The binder covers a surface made up of a loop near the target's N-terminus, one face of the helix that follows it, and the end of a helix from much later in the chain. Basic side chains lie there alongside a hydrophobic patch. The target is an Asp23/Gls24 family envelope stress response protein from Coprothermobacter, possibly a single domain of it, and the binder is an antibody Fv. All structures and binding effects described here are predicted by computation rather than measured.

Target sequence: MKIRIKAKAIAQYLSKVIKSCYGITSVPKSSLKDYASGLVGLYAYDEGVLVRIKDNVVYATVHVVVDPLSPIAAIVKNLRESLDYAFKKLLIKDYEVDVKIHVAKERA

Starting binder: VH: QVQLQQSGPGLVKPSGTLSLTCAVSGASVNSVYFWSWVRQSPGRGLEWIGGIFLLEVINYSPSLKSRVTMSVDQPKNQFSLHLTSVTAADTAVYYCARDLFGFDYWGQGTLVTVSS VL: DIQLTQSPSSLSVSVGDRVTITCRASQAIGTELAWYQQKPGKAPKLLLYAASTLQSGVPSRFSGSGSGTDFTLTISSLQPEDFATYYCQHDGAENFFGGGTKVEIK

The two are predicted to dock like this:
Amino acid sequence: MKIRIKAKAIAQYLSKVIKSCYGITSVPKSSLKDYASGLVGLYAYDEGVLVRIKDNVVYATVHVVVDPLSPIAAIVKNLRESLDYAFKKLLIKDYEVDVKIHVAKERA
Amino acid sequence: QVQLQQSGPGLVKPSGTLSLTCAVSGASVNSVYFWSWVRQSPGRGLEWIGGIFLLEVINYSPSLKSRVTMSVDQPKNQFSLHLTSVTAADTAVYYCARDLFGFDYWGQGTLVTVSS
Amino acid sequence: DIQLTQSPSSLSVSVGDRVTITCRASQAIGTELAWYQQKPGKAPKLLLYAASTLQSGVPSRFSGSGSGTDFTLTISSLQPEDFATYYCQHDGAENFFGGGTKVEIK
């Protein structure tokens, strides 16, 4: 079935999901707008998320910030499971997720 | 069949709050659509106000963002619009609508007049 | 913000005429464009989405073309029920409408 959801809606929803995951301290405010400027209608960005739709497949790049002292492997596993559930909620079967982990440089 | 039924007062005093509700039948407000509000004034054409996606993502028009609030009553399968600090410039026909790739189902429209 | 400029603002035409309406976006929007028909006292009706995809139940005399910044709605042979105002809309995360094109009886 053809994907019928706006790429921006996907990006906004995934951004909300990742911000609510345990162990995620923040998401970077992305300047990925420049990367998206050459793509027409099927490319979207929101805080920490870049979404591309190509050949009826959703490609999501997700950027999150974690505490260096945290159990990063467990955080990433939980994040991927949360994203899989999010795609199920969106009724999207064909997707790929690339997770970019950023370690917090400074803490309060 | 999807139907959107609007309700709310058609007269609002200046500086007051405009409040409208859209009752949805034939579909769930917890589905993969933006449940949206659009308005139309006689001289200004169509203007999107905002939309709610999957109960959690809310987009507001940049020009109205400071004065607009939207919400969902999932048990009643309804979504609502609140616009504060209204002036005569907010007099318009207000529509609720469902958005997927364009607004495919619309409410009947509610003329809201801002007048003392 | 993306601005949509429709032209012409109005047309005087006869039944059977070919009607062409244009919509220009202030920056590239791919194919994220929809077209609506509106008759007085009624809500807009979706005609096309994704620039050229016909909405279910819309007659085949309506067609759309374009990508990027320049888009066209065509009515191949105008029918009496087609006298209305037509709007384009950027169908993105933020939704912006064109100013409309009124199609009137000559």

Residues are numbered sequentially along each chain, not by an antibody scheme. At the outset, heavy V32, F34, F53, L54 and V57 lie across target I5, A9, Q12, Y13, K89 and L90. Heavy L100 and F101 rest on target R4, while heavy D99 and light D91 pair with target K6. Each design modifies the working design, meaning the best so far, and is compared with it.

The light E32S variant is predicted to bind the target worse and is dropped. Light E32, in CDR-L1, has no steady target contact, yet with serine the model cannot place the binder reliably. The contacts do not explain this, although losing negative charge near a basic surface may matter.

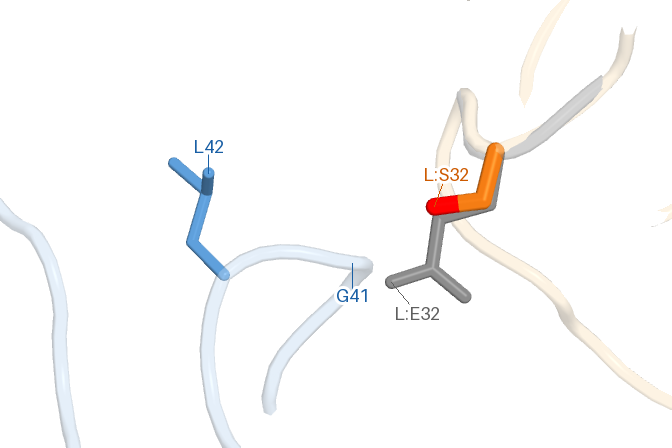
Light E32S overlaid on the earlier pose near target G41 and L42, with the old side chain gray, the new one orange and target residues blue, as in all close-ups. Throughout, dashed lines are the polar contacts of just the one model drawn; the text goes by what most predictions agree on, which may be fewer bonds.

The predicted verdict on heavy F53E + light G92Y is reduced binding. Heavy F53, in CDR-H2, packs against target I5, A9, Y13 and L90, and light G92, in CDR-L3, makes a backbone hydrogen bond to target K6. The variant has no dependable binding mode. A carboxylate probably suits the hydrophobic patch poorly, but the added tyrosine could also be responsible.

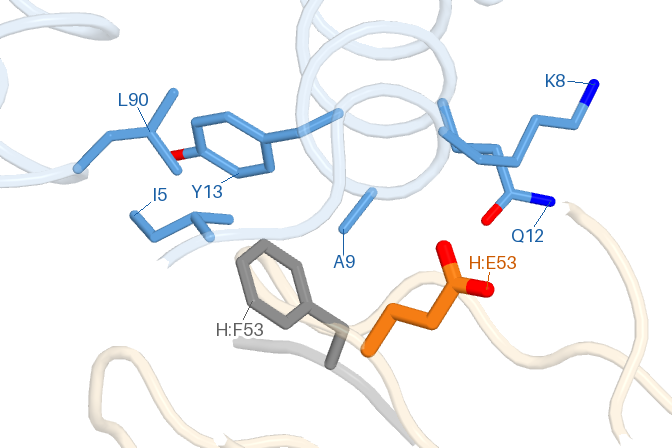
Heavy F53E overlaid on the earlier pose, with target I5, A9, Y13 and L90.

Against the target, the heavy N59H + light I29R + light G30N form is predicted to perform worse than the working design. Heavy N59, in CDR-H2, hydrogen-bonds to target Q12. In CDR-L1, light I29 has no steady contact and light G30 only grazes target G41. The variant's placement is uncertain, and a disturbed hydrogen bond, added positive charge or a reshaped loop could each contribute.

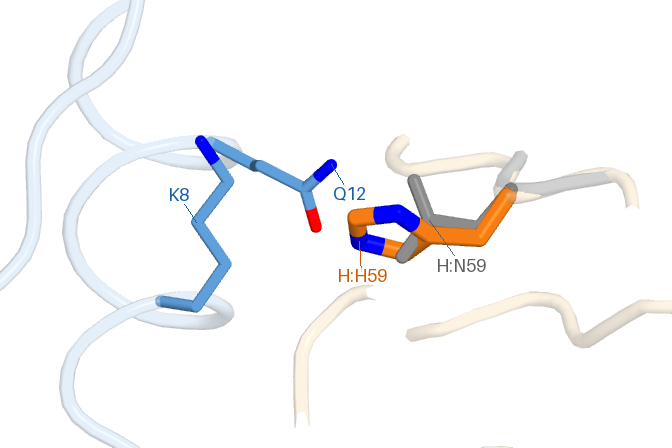
Heavy N59H overlaid on the earlier pose, with target K8 and Q12.

As a result of heavy V32Y + heavy L100Q, predicted affinity is neither gained nor lost, and the working design stands. In CDR-H1, the tyrosine keeps valine's packing on target I5 and L90 and adds a hydrogen bond to the backbone of target K89. In CDR-H3, the glutamine trades leucine's packing on target R4 for a backbone hydrogen bond to target K6. The pose shifts, bringing heavy D99 and light D91 into salt bridges with target K8, which also bonds to the light G92 backbone. Meanwhile heavy F53, V57 and F101 lose their packing on target I5, Q12 and R4, respectively. The polar gains appear to offset the lost packing.

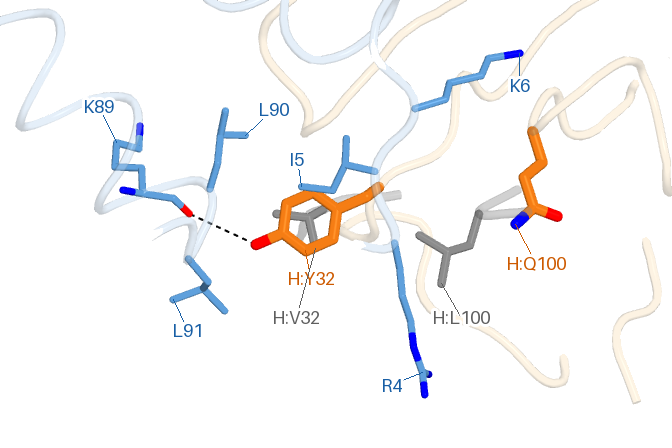
Heavy V32Y + heavy L100Q, with target R4, I5, K6, K89 and L90.

With light Y49E in place, the binder is expected to bind the target better. The tyrosine at this framework position has no steady target contact, whereas glutamate forms a salt bridge with target R4. Giving the arginine an oppositely charged partner is the likely source of the gain. This variant becomes the working design.

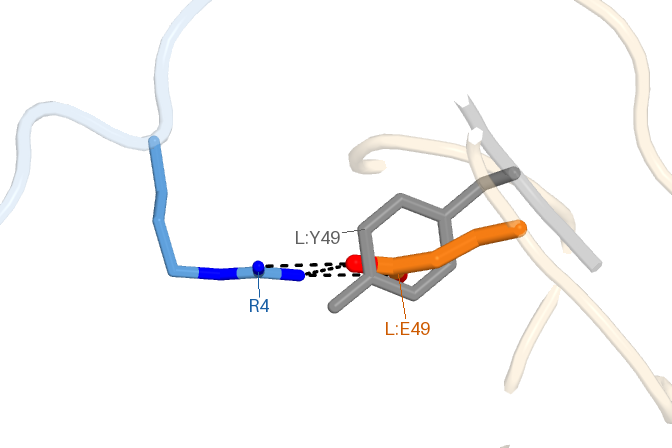
Light Y49E, with target R4.

By the model's reckoning, the heavy F34I variant is a much weaker binder than the working design. Heavy F34, in CDR-H1, lies against target A9, and with isoleucine no trustworthy complex emerges. Hydrophobicity alone seems insufficient, perhaps because a shorter, branched side chain cannot fill the space over a small alanine as a broad ring does.

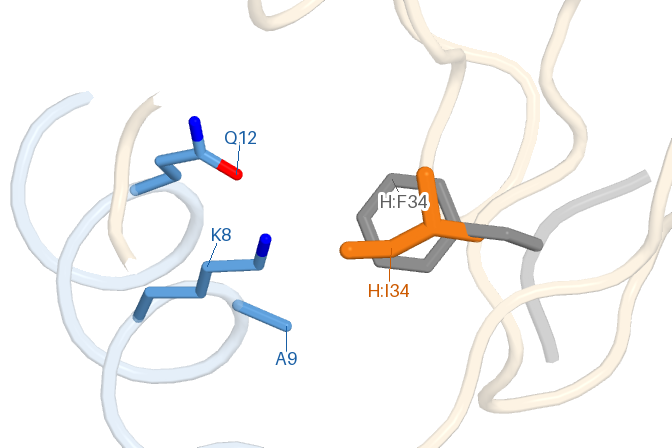
Heavy F34I, with target K8, A9 and Q12.

The heavy D99N variant shows no predicted gain or loss and is not kept. The CDR-H3 aspartate forms a salt bridge with target K6, which the neutral asparagine only brushes. Heavy L100 gains a backbone hydrogen bond to the same lysine and may compensate, so this particular charge pair looks dispensable.

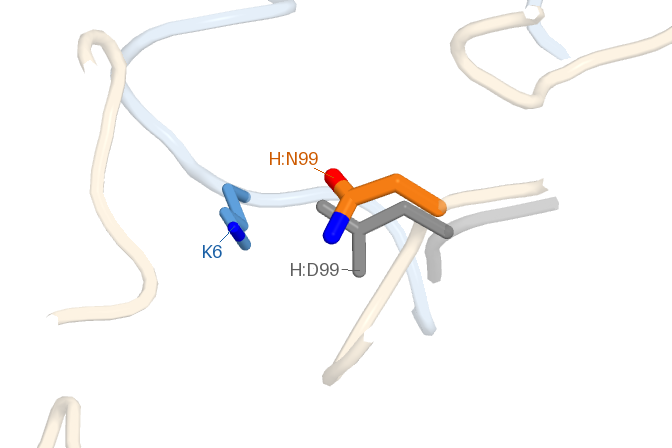
Heavy D99N, with target K6.

The computed verdict on heavy N30W is sharply reduced binding. Heavy N30, in CDR-H1, hydrogen-bonds to target K89 in the starting design, though it only skims it in the working design. With tryptophan, the binder's position becomes uncertain. So slight a contact hardly explains so large a loss, and the bulky ring may crowd this edge of the interface.

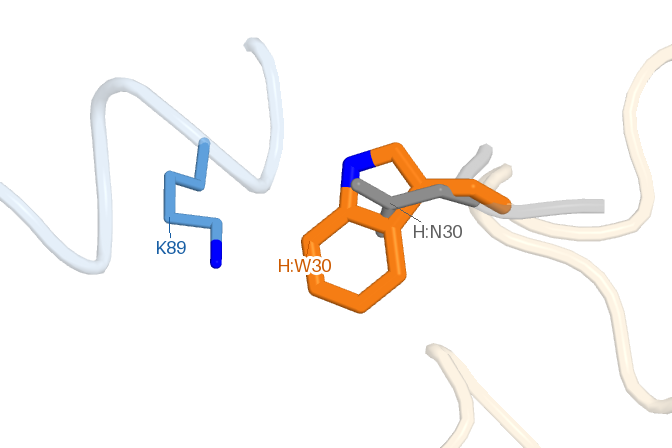
Heavy N30W, with target K89.

Against the target, the heavy V32P + light G92D form is predicted to outperform the working design, and both changes are carried forward. Proline retains valine's packing on target I5 and L90, extends it to target L91, and may stiffen CDR-H1. The aspartate gives up glycine's backbone hydrogen bond to target K6 and sits loosely beside target K6 and K8. Broader packing and complementary charge are both plausible benefits, but their shares cannot be separated.

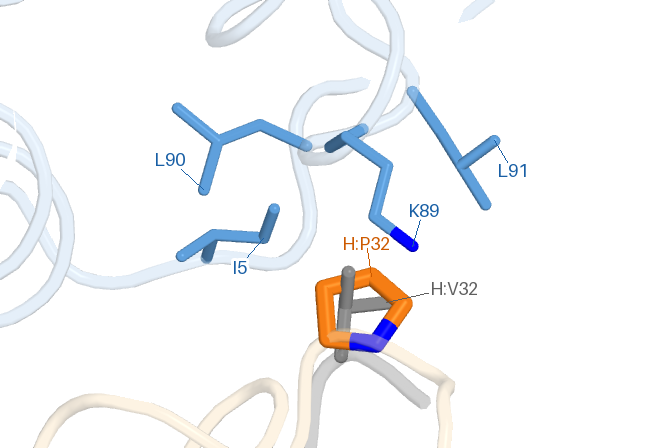
Heavy V32P, with target I5, K89, L90 and L91.

As a result of heavy F34R + heavy L100W, much predicted affinity is lost. Beforehand, heavy F34 lightly touches target A9 and Q12, and heavy L100 packs against target R4. Afterward, the model finds no convincing arrangement. Arginine brings positive charge toward a lysine-bearing helix and tryptophan adds bulk beside the target loop, so either could be at fault.

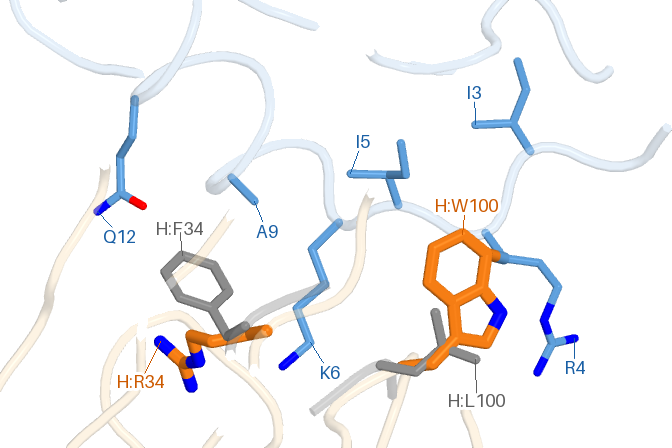
Heavy F34R + heavy L100W, with target R4, I5, K6, A9 and Q12.

With heavy F34W + light E32D + light E94V in place, the binder is expected to bind better, and all three changes enter the working design. Tryptophan packs against target A9 and Q12, which phenylalanine was only grazing, consistent with a preference for a large aromatic ring. Light D32 turns glutamate's marginal contact with target K6 into a salt bridge, suggesting that the shorter acid is better positioned. Light position 94, in CDR-L3, has no steady contact as either residue. No single change can be given the credit.

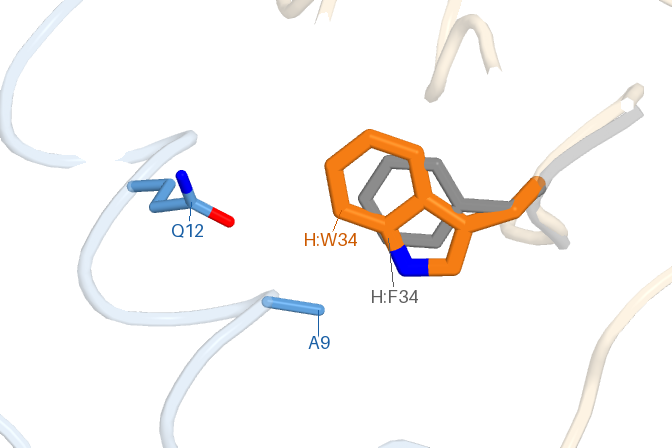
Heavy F34W, with target A9 and Q12.

By the model's reckoning, the light A93P variant is a weaker binder than the working design. The CDR-L3 alanine lightly touches target K8 and Q12, and proline retains only the touch on Q12. That small difference explains little, but proline also removes a backbone NH and may constrain the loop unfavorably.

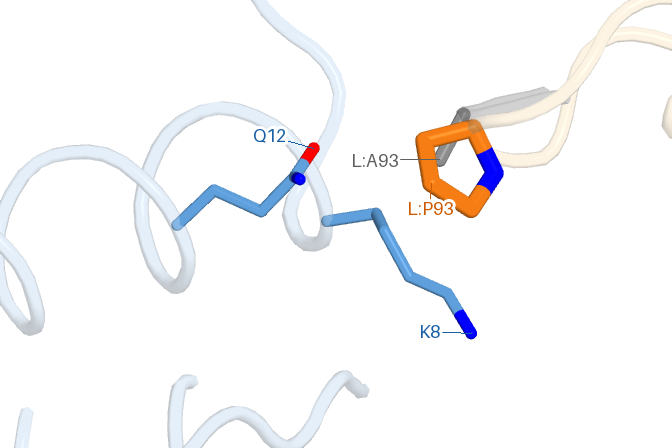
Light A93P, with target K8 and Q12.

The heavy N30H + heavy P32Y + heavy W34H variant is predicted to bind far worse and is dropped. The original CDR-H1 residues supply, in order, a hydrogen bond to target K89, packing on target I5, L90 and L91, and packing on target A9 and Q12. Their replacement leaves the binding mode unresolved. Tyrosine at heavy 32 is tolerated in an earlier design, which casts some suspicion on the histidines, although the surrounding sequence now differs.

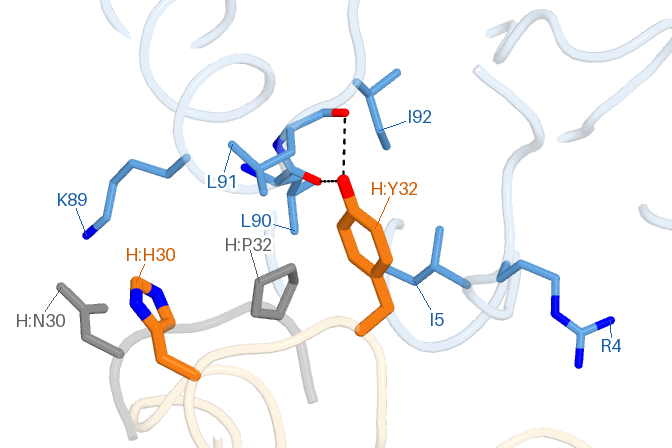
Heavy N30H + heavy P32Y, with target I5, K89, L90 and L91.

The predicted verdict on heavy F101G is improved binding, and the change is retained. The CDR-H3 phenylalanine packs against target R4, I5 and K6, whereas glycine only brushes K6. However, heavy L100 gains a backbone hydrogen bond to target R4, and light D32 now packs against target K6. Removing the ring may let neighboring residues settle closer to the target loop, so a side chain with extensive contacts is not necessarily helpful.

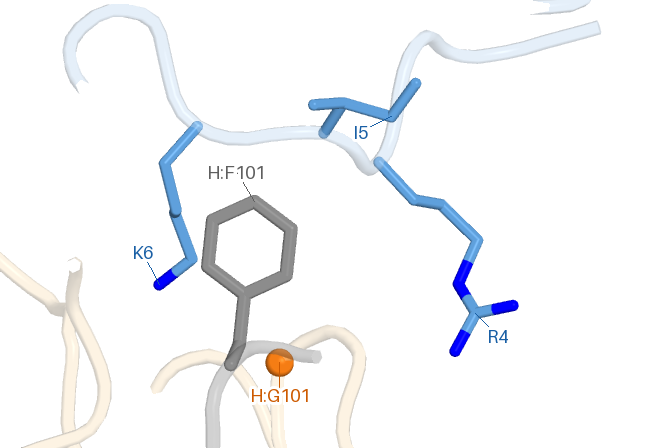
Heavy F101G, with target R4, I5 and K6.

Against the target, the heavy L54S + light D91E form is predicted to perform far worse than the working design. Heavy L54, in CDR-H2, packs against target Y13, K89 and L90, and light D91, in CDR-L3, makes a backbone hydrogen bond to target K6. The variant cannot be positioned with confidence. Serine removes nonpolar surface spanning both helices, a plausible cause, though the longer acid may also disturb the fit.

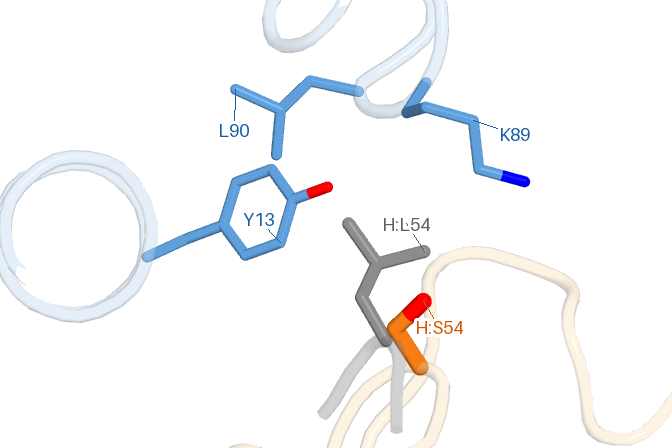
Heavy L54S overlaid on the earlier pose, with target Y13, K89 and L90.

As a result of heavy V57S, predicted affinity falls steeply. The CDR-H2 valine rests on target Q12 and Y13, and the serine variant has no well-defined placement. A small hydroxyl side chain probably cannot replace the nonpolar cover that valine gives the tyrosine ring.

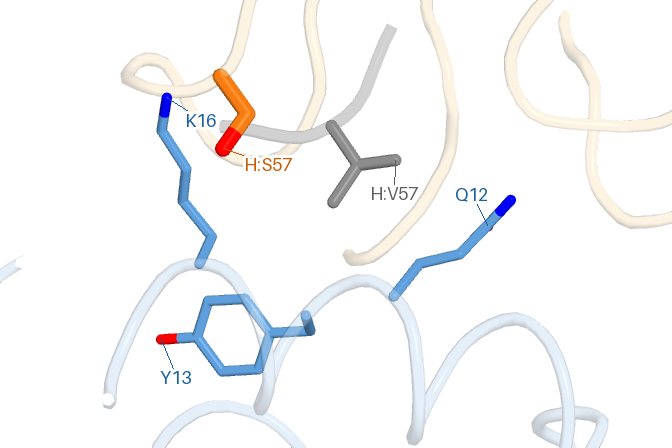
Heavy V57S, with target Q12, Y13 and K16.

With heavy F53R in place, the binder is expected to bind far worse. The phenylalanine sits against target I5, Y13 and L90, and arginine leaves no reliable model of the complex. Together with the earlier glutamate variant, this suggests that the hydrophobic patch accepts charge of either sign poorly, though only arginine is tested alone.

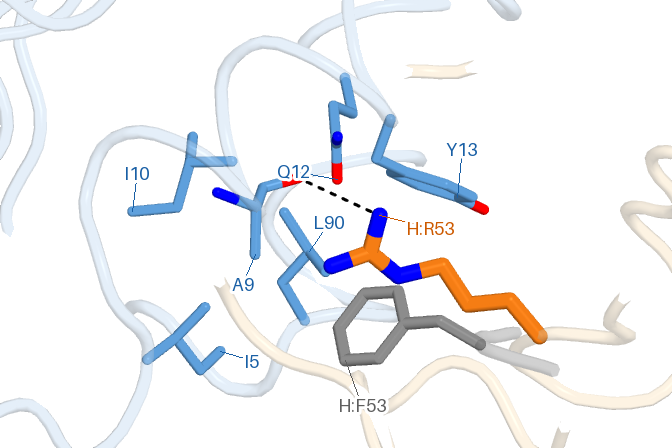
Heavy F53R, with target I5, A9, Y13 and L90.

By the model's reckoning, the heavy G101T variant is about as good a binder as the working design, so glycine stays. Where glycine only grazes target K6, threonine packs against it and hydrogen-bonds to target R4. In exchange, heavy L100 loses its backbone bond to target R4 and light A93 its packing on target K8. These effects seem to cancel, and both small residues appear acceptable.

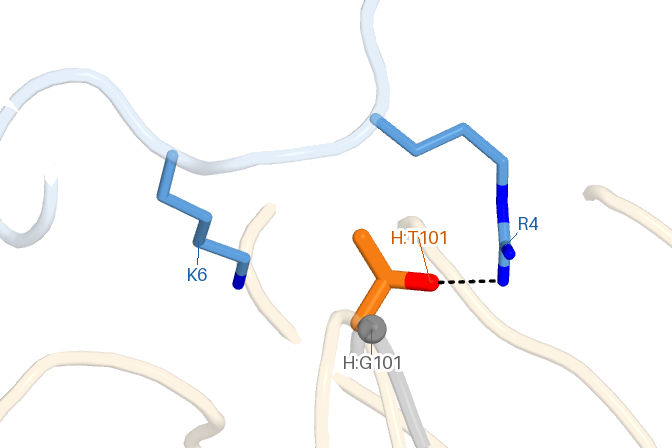
Heavy G101T, with target R4 and K6.

The best design overall combines heavy V32P + F34W + F101G with light E32D + Y49E + G92D + E94V. It is predicted to bind far better than the starting design, and its interface is modelled with confidence.

Final binder: VH: QVQLQQSGPGLVKPSGTLSLTCAVSGASVNSPYWWSWVRQSPGRGLEWIGGIFLLEVINYSPSLKSRVTMSVDQPKNQFSLHLTSVTAADTAVYYCARDLGGFDYWGQGTLVTVSS VL: DIQLTQSPSSLSVSVGDRVTITCRASQAIGTDLAWYQQKPGKAPKLLLEAASTLQSGVPSRFSGSGSGTDFTLTISSLQPEDFATYYCQHDDAVNFFGGGTKVEIK

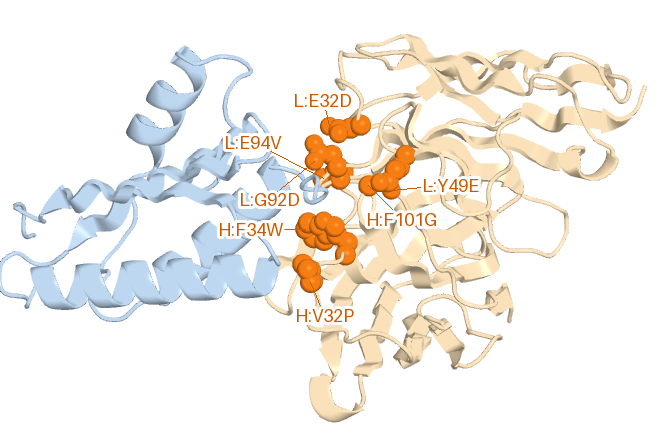
The whole final complex, with the target pale blue, the binder pale orange and side chains that differ from the start shown as orange spheres.

For this target, the predictions favor a nonpolar center flanked by well-placed acids. Heavy F53, L54 and V57 cover the patch around target I5, Y13 and L90 and are best kept hydrophobic. Heavy 34 favors a large aromatic ring over target A9, and proline at heavy 32 extends the packing to target L91. At the margins, heavy N30 and N59 offer modestly sized polar partners to target K89 and Q12.

Along the basic loop, the predictions favor glutamate at light 49 for target R4. Aspartate at light 32 pairs with target K6, although its benefit is seen only in combination, and the charge at heavy 99 appears optional. A small residue at heavy 101 is preferred, with heavy L100 and light D91 providing backbone hydrogen bonds to the loop. The predictions argue against charged or small polar residues in the hydrophobic center, isoleucine at heavy 34, great bulk at heavy 30, serine at light 32 and proline at light 93.